Designing a minibinder against a phage tail assembly protein

The target is a phage tail assembly protein from Enterobacterales.

Target sequence: MEKHALLYGVKVGDKVHTDFMVRIPVVRDTIEALRLTDEACGTTEGAAAGMYYRVAVMAQAITALGDLPKEAITPELLLDELNDDDFDIIDAQIEAIKKKRMDSNSSSAVTEPSSSPSDGTASASSKSAE

Starting binder sequence: SLERKIRELRREFRELRRRASRMSRREFMREYSEILDEIEANIPRVRTRRQYEMLARLLREIREFAERNSRFRFMAWYVELLEDKLERHYNS

Predicted complex (target, then binder):
Amino acid sequence: MEKHALLYGVKVGDKVHTDFMVRIPVVRDTIEALRLTDEACGTTEGAAAGMYYRVAVMAQAITALGDLPKEAITPELLLDELNDDDFDIIDAQIEAIKKKRMDSNSSSAVTEPSSSPSDGTASASSKSAE
Amino acid sequence: SLERKIRELRREFRELRRRASRMSRREFMREYSEILDEIEANIPRVRTRRQYEMLARLLREIREFAERNSRFRFMAWYVELLEDKLERHYNS
Repeated sequence: MEKHALLYGVKVGDKVHTDFMVRIPVVRDTIEALRLTDEACGTTEGAAAGMYYRVAVMAQAITALGDLPKEAITPELLLDELNDDDFDIIDAQIEAIKKKRMDSNSSSAVTEPSSSPSDGTASASSKSAE
Repeated sequence: SLERKIRELRREFRELRRRASRMSRREFMREYSEILDEIEANIPRVRTRRQYEMLARLLREIREFAERNSRFRFMAWYVELLEDKLERHYNS
């Protein structure tokens, strides 16, 4: 929905990609991140797998990075080309979206006429310790 | 003894830290991960307050290094998980 800017951007070929969009990771993203981790590391346990997994979750959460196709937004690309300050910028944006959604949920008042059937499937997919 | 092992791991980390500026992120991550895995394997051996404090101090030294270093900051997160695991083990 809303585009944001990286500080350094990600270089692929001759182009540096600086705009990104991101969403709150959902359970499907974490399952895919575990699959990618197991494929790349041969396990989902241990420090190397844990750190890869964290990057893999981010790769799933990024919905746009410059004009790269989604399949090019891989954990390896981020490990190789994403500056740590830009990693922090992306993380901060995910947290900002979570906070905005929580604030919106908190301020909701139930109105009697039309809000009985709740569409309150808003789940904050909080990142928890592994 | 566990104390001797913790001192050995501390020396290994300090040696890695000294070389860190000459290493790529992937080279550092590989050695860093080996040290953390060895720390994790020794968490169940912690019994005494001295052992707990020694290992907790080592983990804090590692986390603070990663947090201060712009090339490795995202790796500090895993140390926090180990700090939590150690605390849960010792207090169980």

Every structure and binding outcome here is a computed prediction, and none has been measured in an experiment.

Variant 1. Does the binder hold the target more tightly with Ser33→Gly? Result: Seemingly yes, by prediction. Ser33, in the binder's second helix, lay against target Ala47 and Ala48 and hydrogen-bonded to the Ala48 backbone. Glycine only grazes them and Met51, while binder Asp37 gains contact with target Gly46. Removing the side chain may let the helix settle closer to these small residues. This becomes the working design.

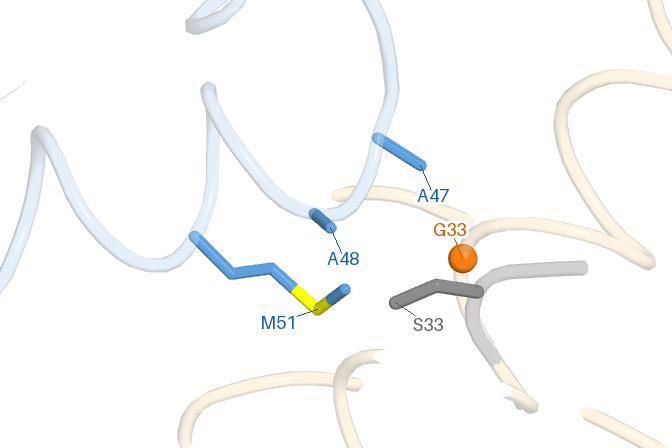
Ser33→Gly beside target Ala47, Ala48 and Met51, with the old side chain gray, the new one orange and target residues blue. These views use one predicted model apiece and draw its polar contacts as dashes; only those that persist from model to model count as bonds in the text.

Variant 2. With Phe72→His, would you expect a stronger or weaker binder? Result: Neither; predicted binding is comparable to before. Phe72, in the loop before the binder's fourth helix, hydrogen-bonded to target Asp84 through its backbone. Histidine only brushes Asp84, so that bond appears dispensable. The working design keeps phenylalanine.

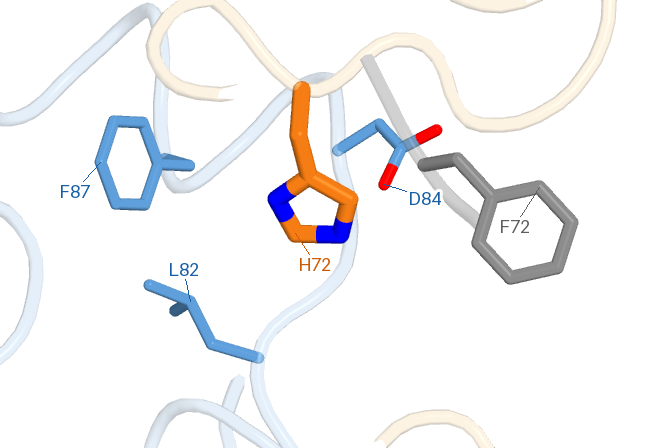
Phe72→His near target Leu82, Asp84 and Phe87, with the old binder laid onto the new pose.

Variant 3. After Phe72→Ile, how well does this binder bind? Result: Probably far less well, according to the prediction. The variant cannot be placed reliably on the target, so contacts offer no explanation. Since histidine is tolerated, this loop may accept a flat ring more readily than a side chain branched next to the backbone. The edit is dropped.

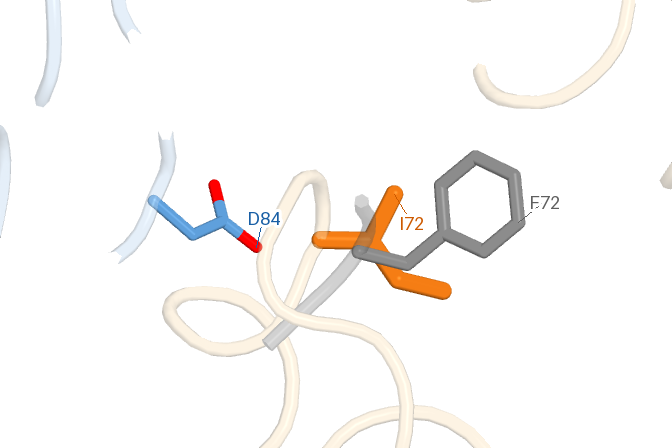
Phe72→Ile near target Asp84, with the variant laid onto the earlier design's pose.

Variant 4. Does the Arg25→His variant grip the target more tightly? Result: Seemingly not; its predicted grip loosens. From the second helix, Arg25 hydrogen-bonded to the backbone of target Leu78, Leu79 and Leu82 and formed a salt bridge with Asp84. Histidine rests on Leu79 and keeps only the bond to that residue, perhaps giving up arginine's reach without enough in return. Arg25 stays for this round.

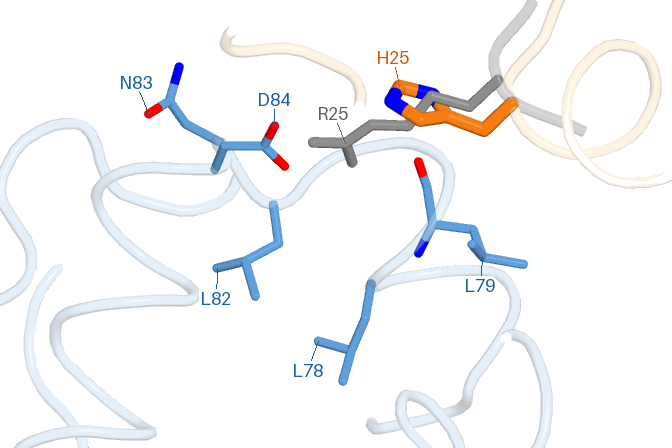
Arg25→His with target Leu78, Leu79, Leu82, Asn83 and Asp84.

Variant 5. Would Arg26→Phe/Arg30→Gln/Leu81→Lys make a stronger or weaker binder? Result: Stronger, as modelled. Arg26, in the second helix, only skimmed target Glu76, Leu79 and Asp80, whereas phenylalanine nestles against Ala40, Tyr52 and Leu79. Binder position 30 stays at the fringe near target Ala48, and position 81 has no lasting contact before or after. The new hydrophobic packing is a plausible cause, though no variant isolates it. All three edits enter the working design.

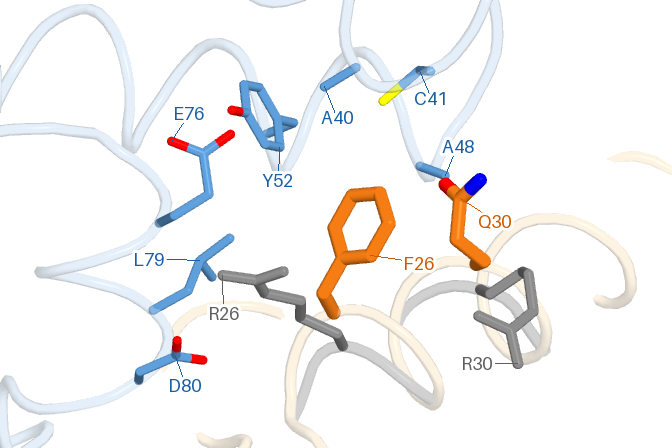
Arg26→Phe/Arg30→Gln among target Ala40, Cys41, Ala48, Tyr52, Glu76, Leu79 and Asp80.

Variant 6. How well does the binder bind after Arg25→Gln/Met29→Arg? Result: Probably much less well; the prediction finds no dependable bound arrangement. Arg25 had reached target Asp84 and the nearby backbone, and Met29, a helical turn along, had lain against target Met51 and Tyr52. Burying a charge there could be costly, but the two edits cannot be separated. Neither is kept.

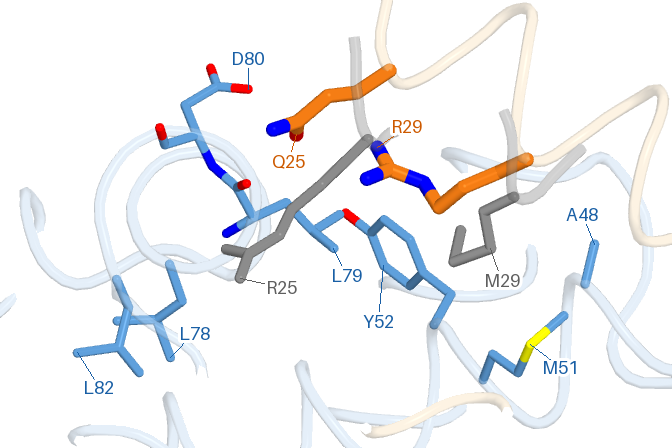
Arg25→Gln/Met29→Arg laid onto the earlier design's pose, near target Met51, Tyr52, Leu79 and Leu82.

Variant 7. Does Arg68→Glu/Arg71→Glu/Met75→Ile tighten the binder's hold? Result: Seemingly not; its modelled hold loosens sharply. Position 68, in the binder's third helix, stays clear of the target, and loop position 71 still just grazes target Asp84. Ile75 meets target Met51 as methionine did, but binder Phe26 loses target Leu79. Added negative charge near an acidic patch, or isoleucine's stiffer shape, might be responsible. The working design is unchanged.

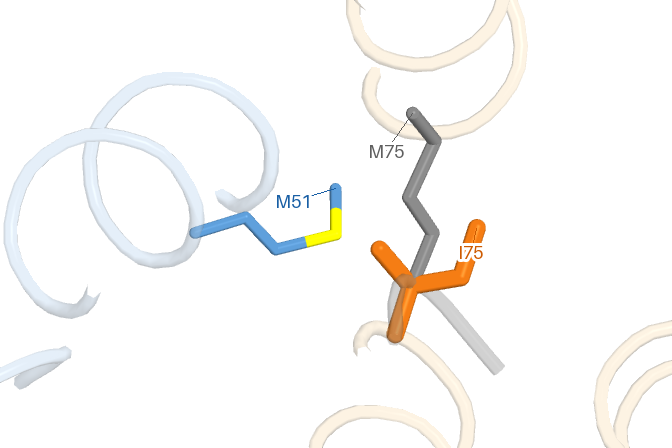
Met75→Ile beside target Met51.

Variant 8. If Met29→Leu/Tyr32→Leu were made, would you call the binder stronger or weaker? Result: Stronger, by prediction. In the second helix, Leu29 keeps methionine's contacts with target Met51 and Tyr52 and adds Ala48, while Leu32 takes over from tyrosine against Met51. Binder Leu36 and Tyr78 now reach Met51 too. Together, the compact leucines seem to allow a snugger hydrophobic enclosure around it. Both are carried forward.

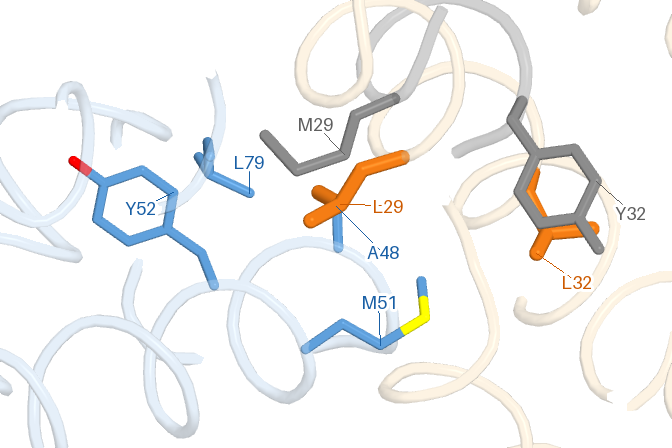
Met29→Leu/Tyr32→Leu with target Ala48, Met51, Tyr52 and Leu79.

Variant 9. After Arg25→Val, how well does the binder bind? Result: Probably better than before, as computed. Valine gives up arginine's hydrogen bonds and salt bridge, retaining only the packing against target Leu79. Binder Arg73 gains a salt bridge to target Asp84 and Ser70 moves against that residue, although backbone bonds to it from binder Phe72 and Arg73 are lost. A small nonpolar group may suit Leu79 better than histidine did in an earlier design, while leaving Asp84 to other partners. Valine joins the working design.

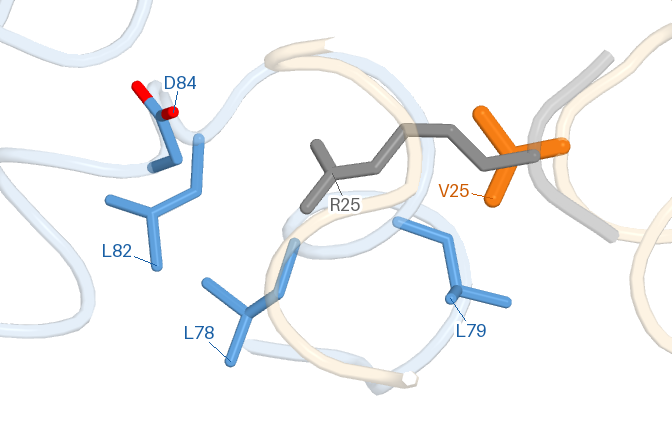
Arg25→Val with target Leu78, Leu79, Leu82 and Asp84.

Variant 10. Does the Leu32→Met/Asp37→Tyr variant hold on more tightly? Result: Seemingly not; predicted binding falls steeply, and no trustworthy complex emerges. Leu32 had bordered target Met51, while Asp37 had sat against target Gly46 and hydrogen-bonded to the Ala47 backbone. A bulky tyrosine might crowd this close approach, but the methionine could also contribute. Both edits are discarded.

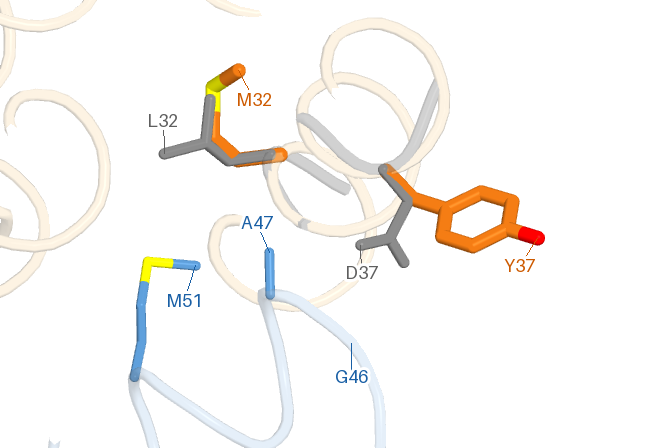
Leu32→Met/Asp37→Tyr laid onto the earlier design's pose, near target Gly46, Ala47 and Met51.

Variant 11. Would you expect Phe26→Ile/Arg73→Tyr to strengthen or weaken binding? Result: Weaken it greatly, in the prediction. Ile26 retains target Tyr52 but misses Ala40 and Leu79. Arg73, in the fourth helix, formed salt bridges with target Asp84, Asp85 and Asp88. Tyrosine touches Asp84 and hydrogen-bonds to Asp88 but supplies no charge. Binder Leu32 also leaves target Met51, and new hydrogen bonds from binder Ser70 to target Asn83 and Asp84 apparently cannot compensate. Neither edit is adopted.

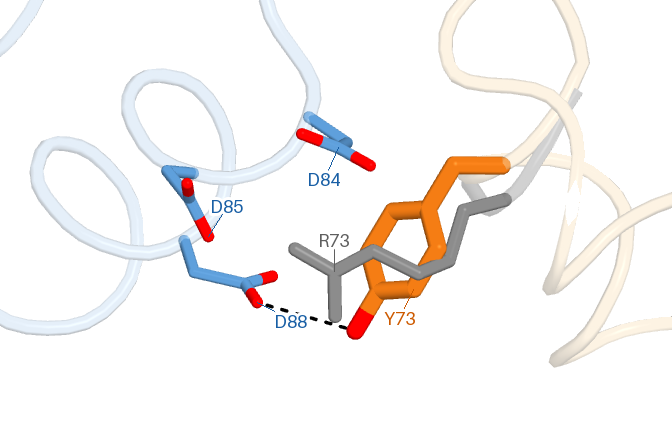
Arg73→Tyr facing target Asp84, Asp85 and Asp88.

Variant 12. How well does the binder bind with Gln30→Glu/Arg73→Tyr? Result: Probably far less well, as modelled. Binder position 30 only skims target Ala48 either way. Tyr73 again forfeits the salt bridges, and binder Phe74 loses its backbone hydrogen bond to target Arg54. The repeat points toward a need for positive charge at 73, although tyrosine is never tried alone. The working design stands.

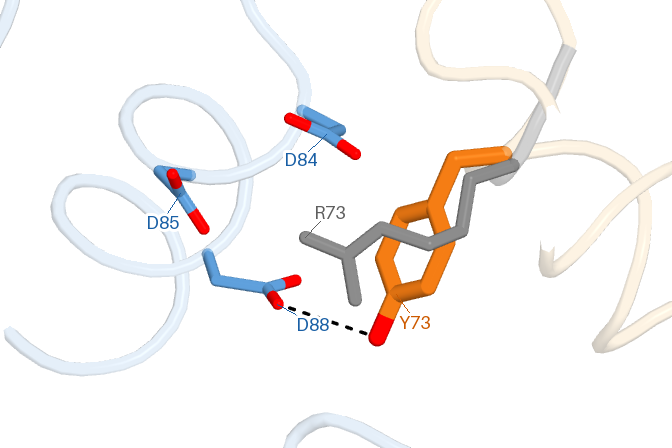
Arg73→Tyr beside the acidic target residues Asp84, Asp85 and Asp88.

Variant 13. Does Ser70→His give the binder a firmer grip? Result: Seemingly not; its predicted grip stays similar. Serine and histidine both lean against target Asp84 from the binder's loop. The site appears to have room for a ring but little use for one, and serine is retained.

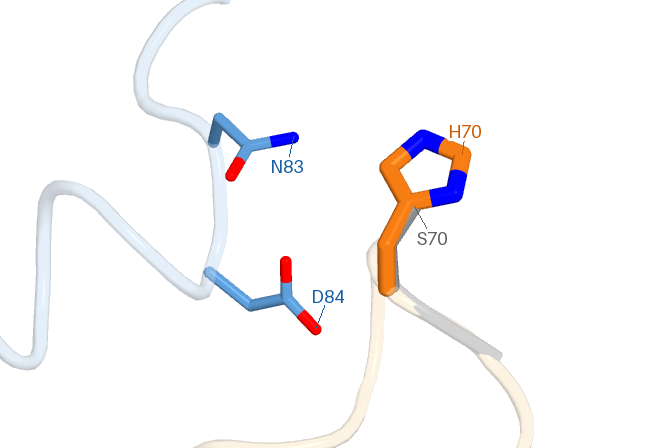
Ser70→His near target Asn83 and Asp84.

Variant 14. With Phe74→Leu, is the binder stronger or weaker? Result: Much weaker, by prediction. From the fourth helix, Phe74 contacted target Met51, Val55, Leu79 and Phe87, and its backbone hydrogen-bonded to Arg54. Leucine reaches only Phe87. Binder Leu29 also loses target Tyr52, and binder Leu32 and Leu36 lose target Met51. This single edit suggests that the ring fills a hydrophobic pocket and steadies the surrounding interface. Phenylalanine stays.

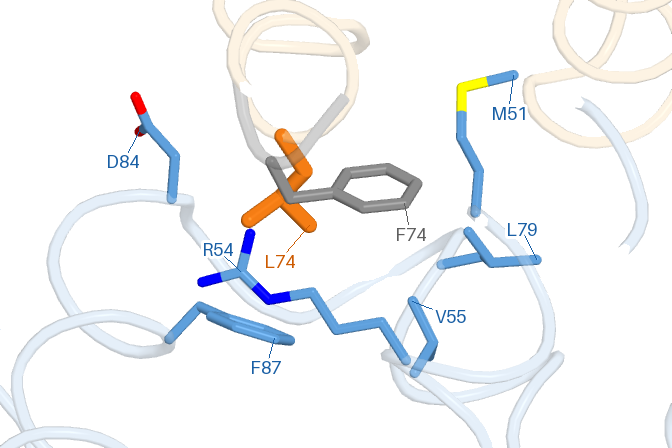
Phe74→Leu among target Met51, Arg54, Val55, Leu79, Asp84 and Phe87.

Variant 15. After Arg73→Gln/Lys81→Ile, how well does the binder bind? Result: Probably much less well, as computed. Glutamine still touches target Asp84 but loses the salt bridges and the hydrogen bond to its backbone. Ile81 gives up only a glancing contact with target Ser128. The binder's second-helix leucines also lose packing against target Met51 and Tyr52. As with tyrosine, the missing charge at 73 is the likeliest explanation, though again a second edit is present. Neither is carried forward.

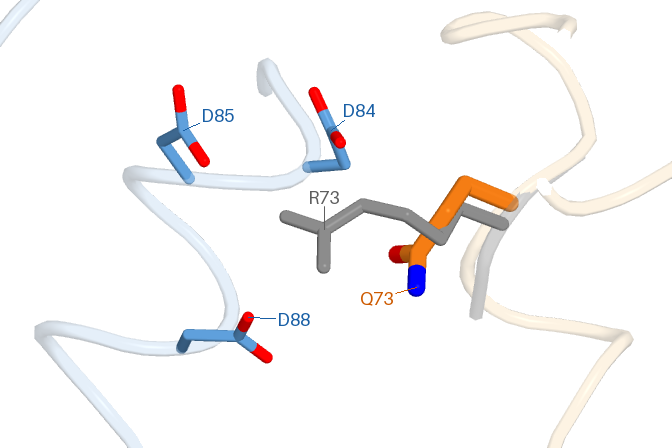
Arg73→Gln facing target Asp84, Asp85 and Asp88.

Variant 16. Does the Leu29→Val/Ser70→Pro/Trp77→Ile variant cling more tightly? Result: Seemingly not; its modelled grip is far looser. The shorter Val29 misses target Tyr52, Pro70 scarcely meets target Asp84, and Ile77 loses the contacts tryptophan made with target Met51 and Arg54. Binder Leu32 and Leu36 slip off Met51, and binder Arg73 loses its bond to the Asp84 backbone. Reduced bulk and a stiffened loop could each matter. All three edits are dropped.

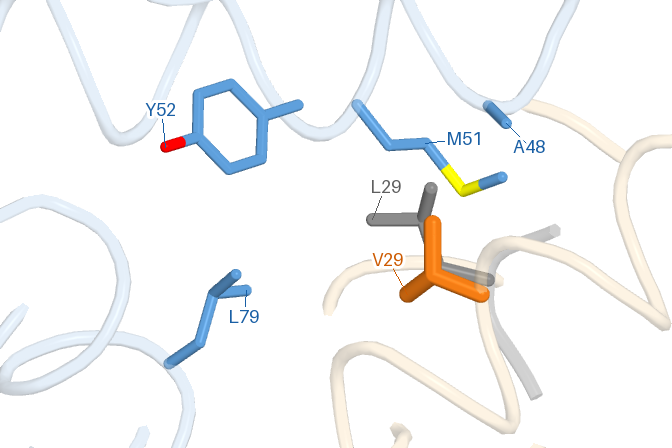
Leu29→Val with target Ala48, Met51, Tyr52 and Leu79.

Variant 17. Would Leu36→Met/Phe74→Leu leave the binder stronger or weaker? Result: Far weaker, as predicted. Met36, in the second helix, keeps target Ala47 but loses Met51. Leu74 touches target Asp84 and Phe87 instead of spanning the pocket, and binder Leu29 and Leu32 again shed contacts. Leucine at 74 brought a large predicted loss by itself, and methionine does not rescue it. The working design is unchanged.

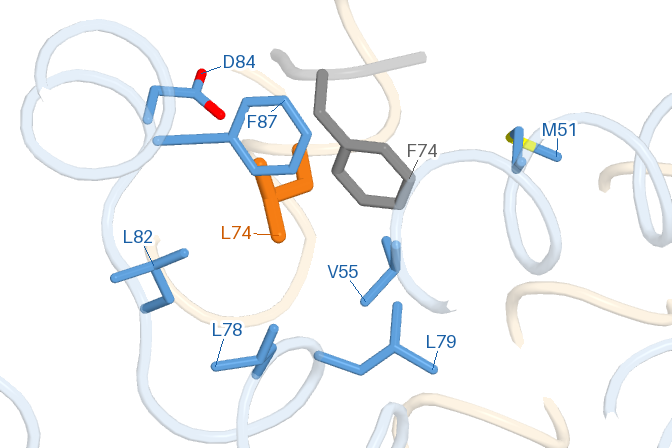
Phe74→Leu near target Met51, Val55, Leu79, Asp84 and Phe87.

Variant 18. How well does the binder bind after Glu40→Ile/Phe74→Tyr? Result: Probably less well than before, in the prediction. Binder position 40 makes no lasting target contact with either residue. Tyr74 keeps target Val55, Leu79 and Phe87 but loses Met51 and the backbone bond to Arg54, while binder Asp37 loses target Gly46. The ring may preserve more of the fit than leucine did, with its hydroxyl ill suited to the nonpolar pocket, though tyrosine's effect is not isolated. Neither edit is kept.

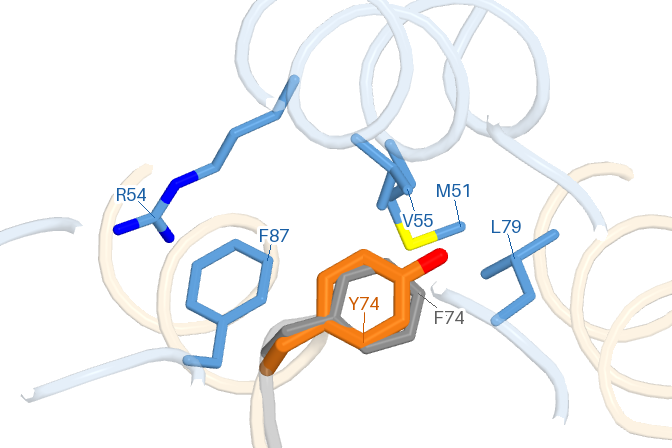
Phe74→Tyr among target Met51, Arg54, Val55, Leu79 and Phe87.

The best design overall is variant 9, which carries Arg25→Val/Arg26→Phe/Met29→Leu/Arg30→Gln/Tyr32→Leu/Ser33→Gly/Leu81→Lys. It is predicted to bind far better than the starting design, with a confidently modelled interface.

Final binder sequence: SLERKIRELRREFRELRRRASRMSVFEFLQELGEILDEIEANIPRVRTRRQYEMLARLLREIREFAERNSRFRFMAWYVEKLEDKLERHYNS

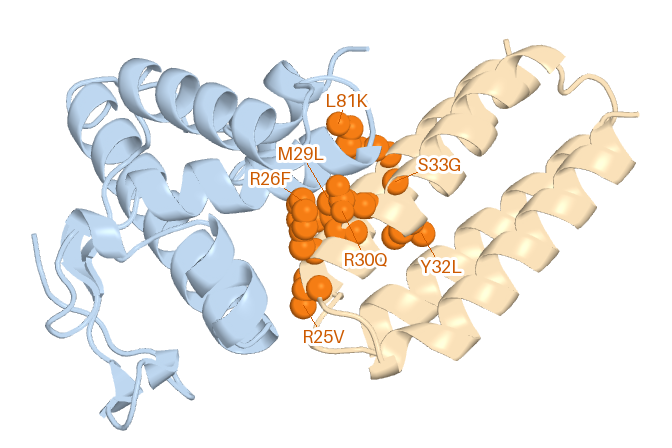
The whole final complex, with the target pale blue, the binder pale orange and side chains that differ from the start as orange spheres.

The predictions favor a close hydrophobic fit around target Met51, supplied by binder Leu29, Leu32, Leu36, Met75, Trp77 and Tyr78. Binder Phe74 has the clearest individual role, spanning target Met51, Val55, Leu79 and Phe87. Nearby, they favor a small nonpolar valine at binder position 25 against target Leu79, and an aromatic ring at 26 reaching target Ala40, Tyr52 and Leu79. Facing target Gly46, Ala47 and Ala48, the preferred arrangement is glycine at binder position 33, with Asp37 bonding to the target backbone. The acidic patch of target Asp84, Asp85 and Asp88 appears to want arginine at binder position 73.

The predictions argue against leucine at binder position 74, isoleucine at 72 and histidine at 25. With less certainty, because these edits came in combination, they also discourage removing the charge at 73, adding acidic residues at 68 and 71, placing a charge at 29, shrinking 26, 29 or 77, and introducing tyrosine at 37 or 74.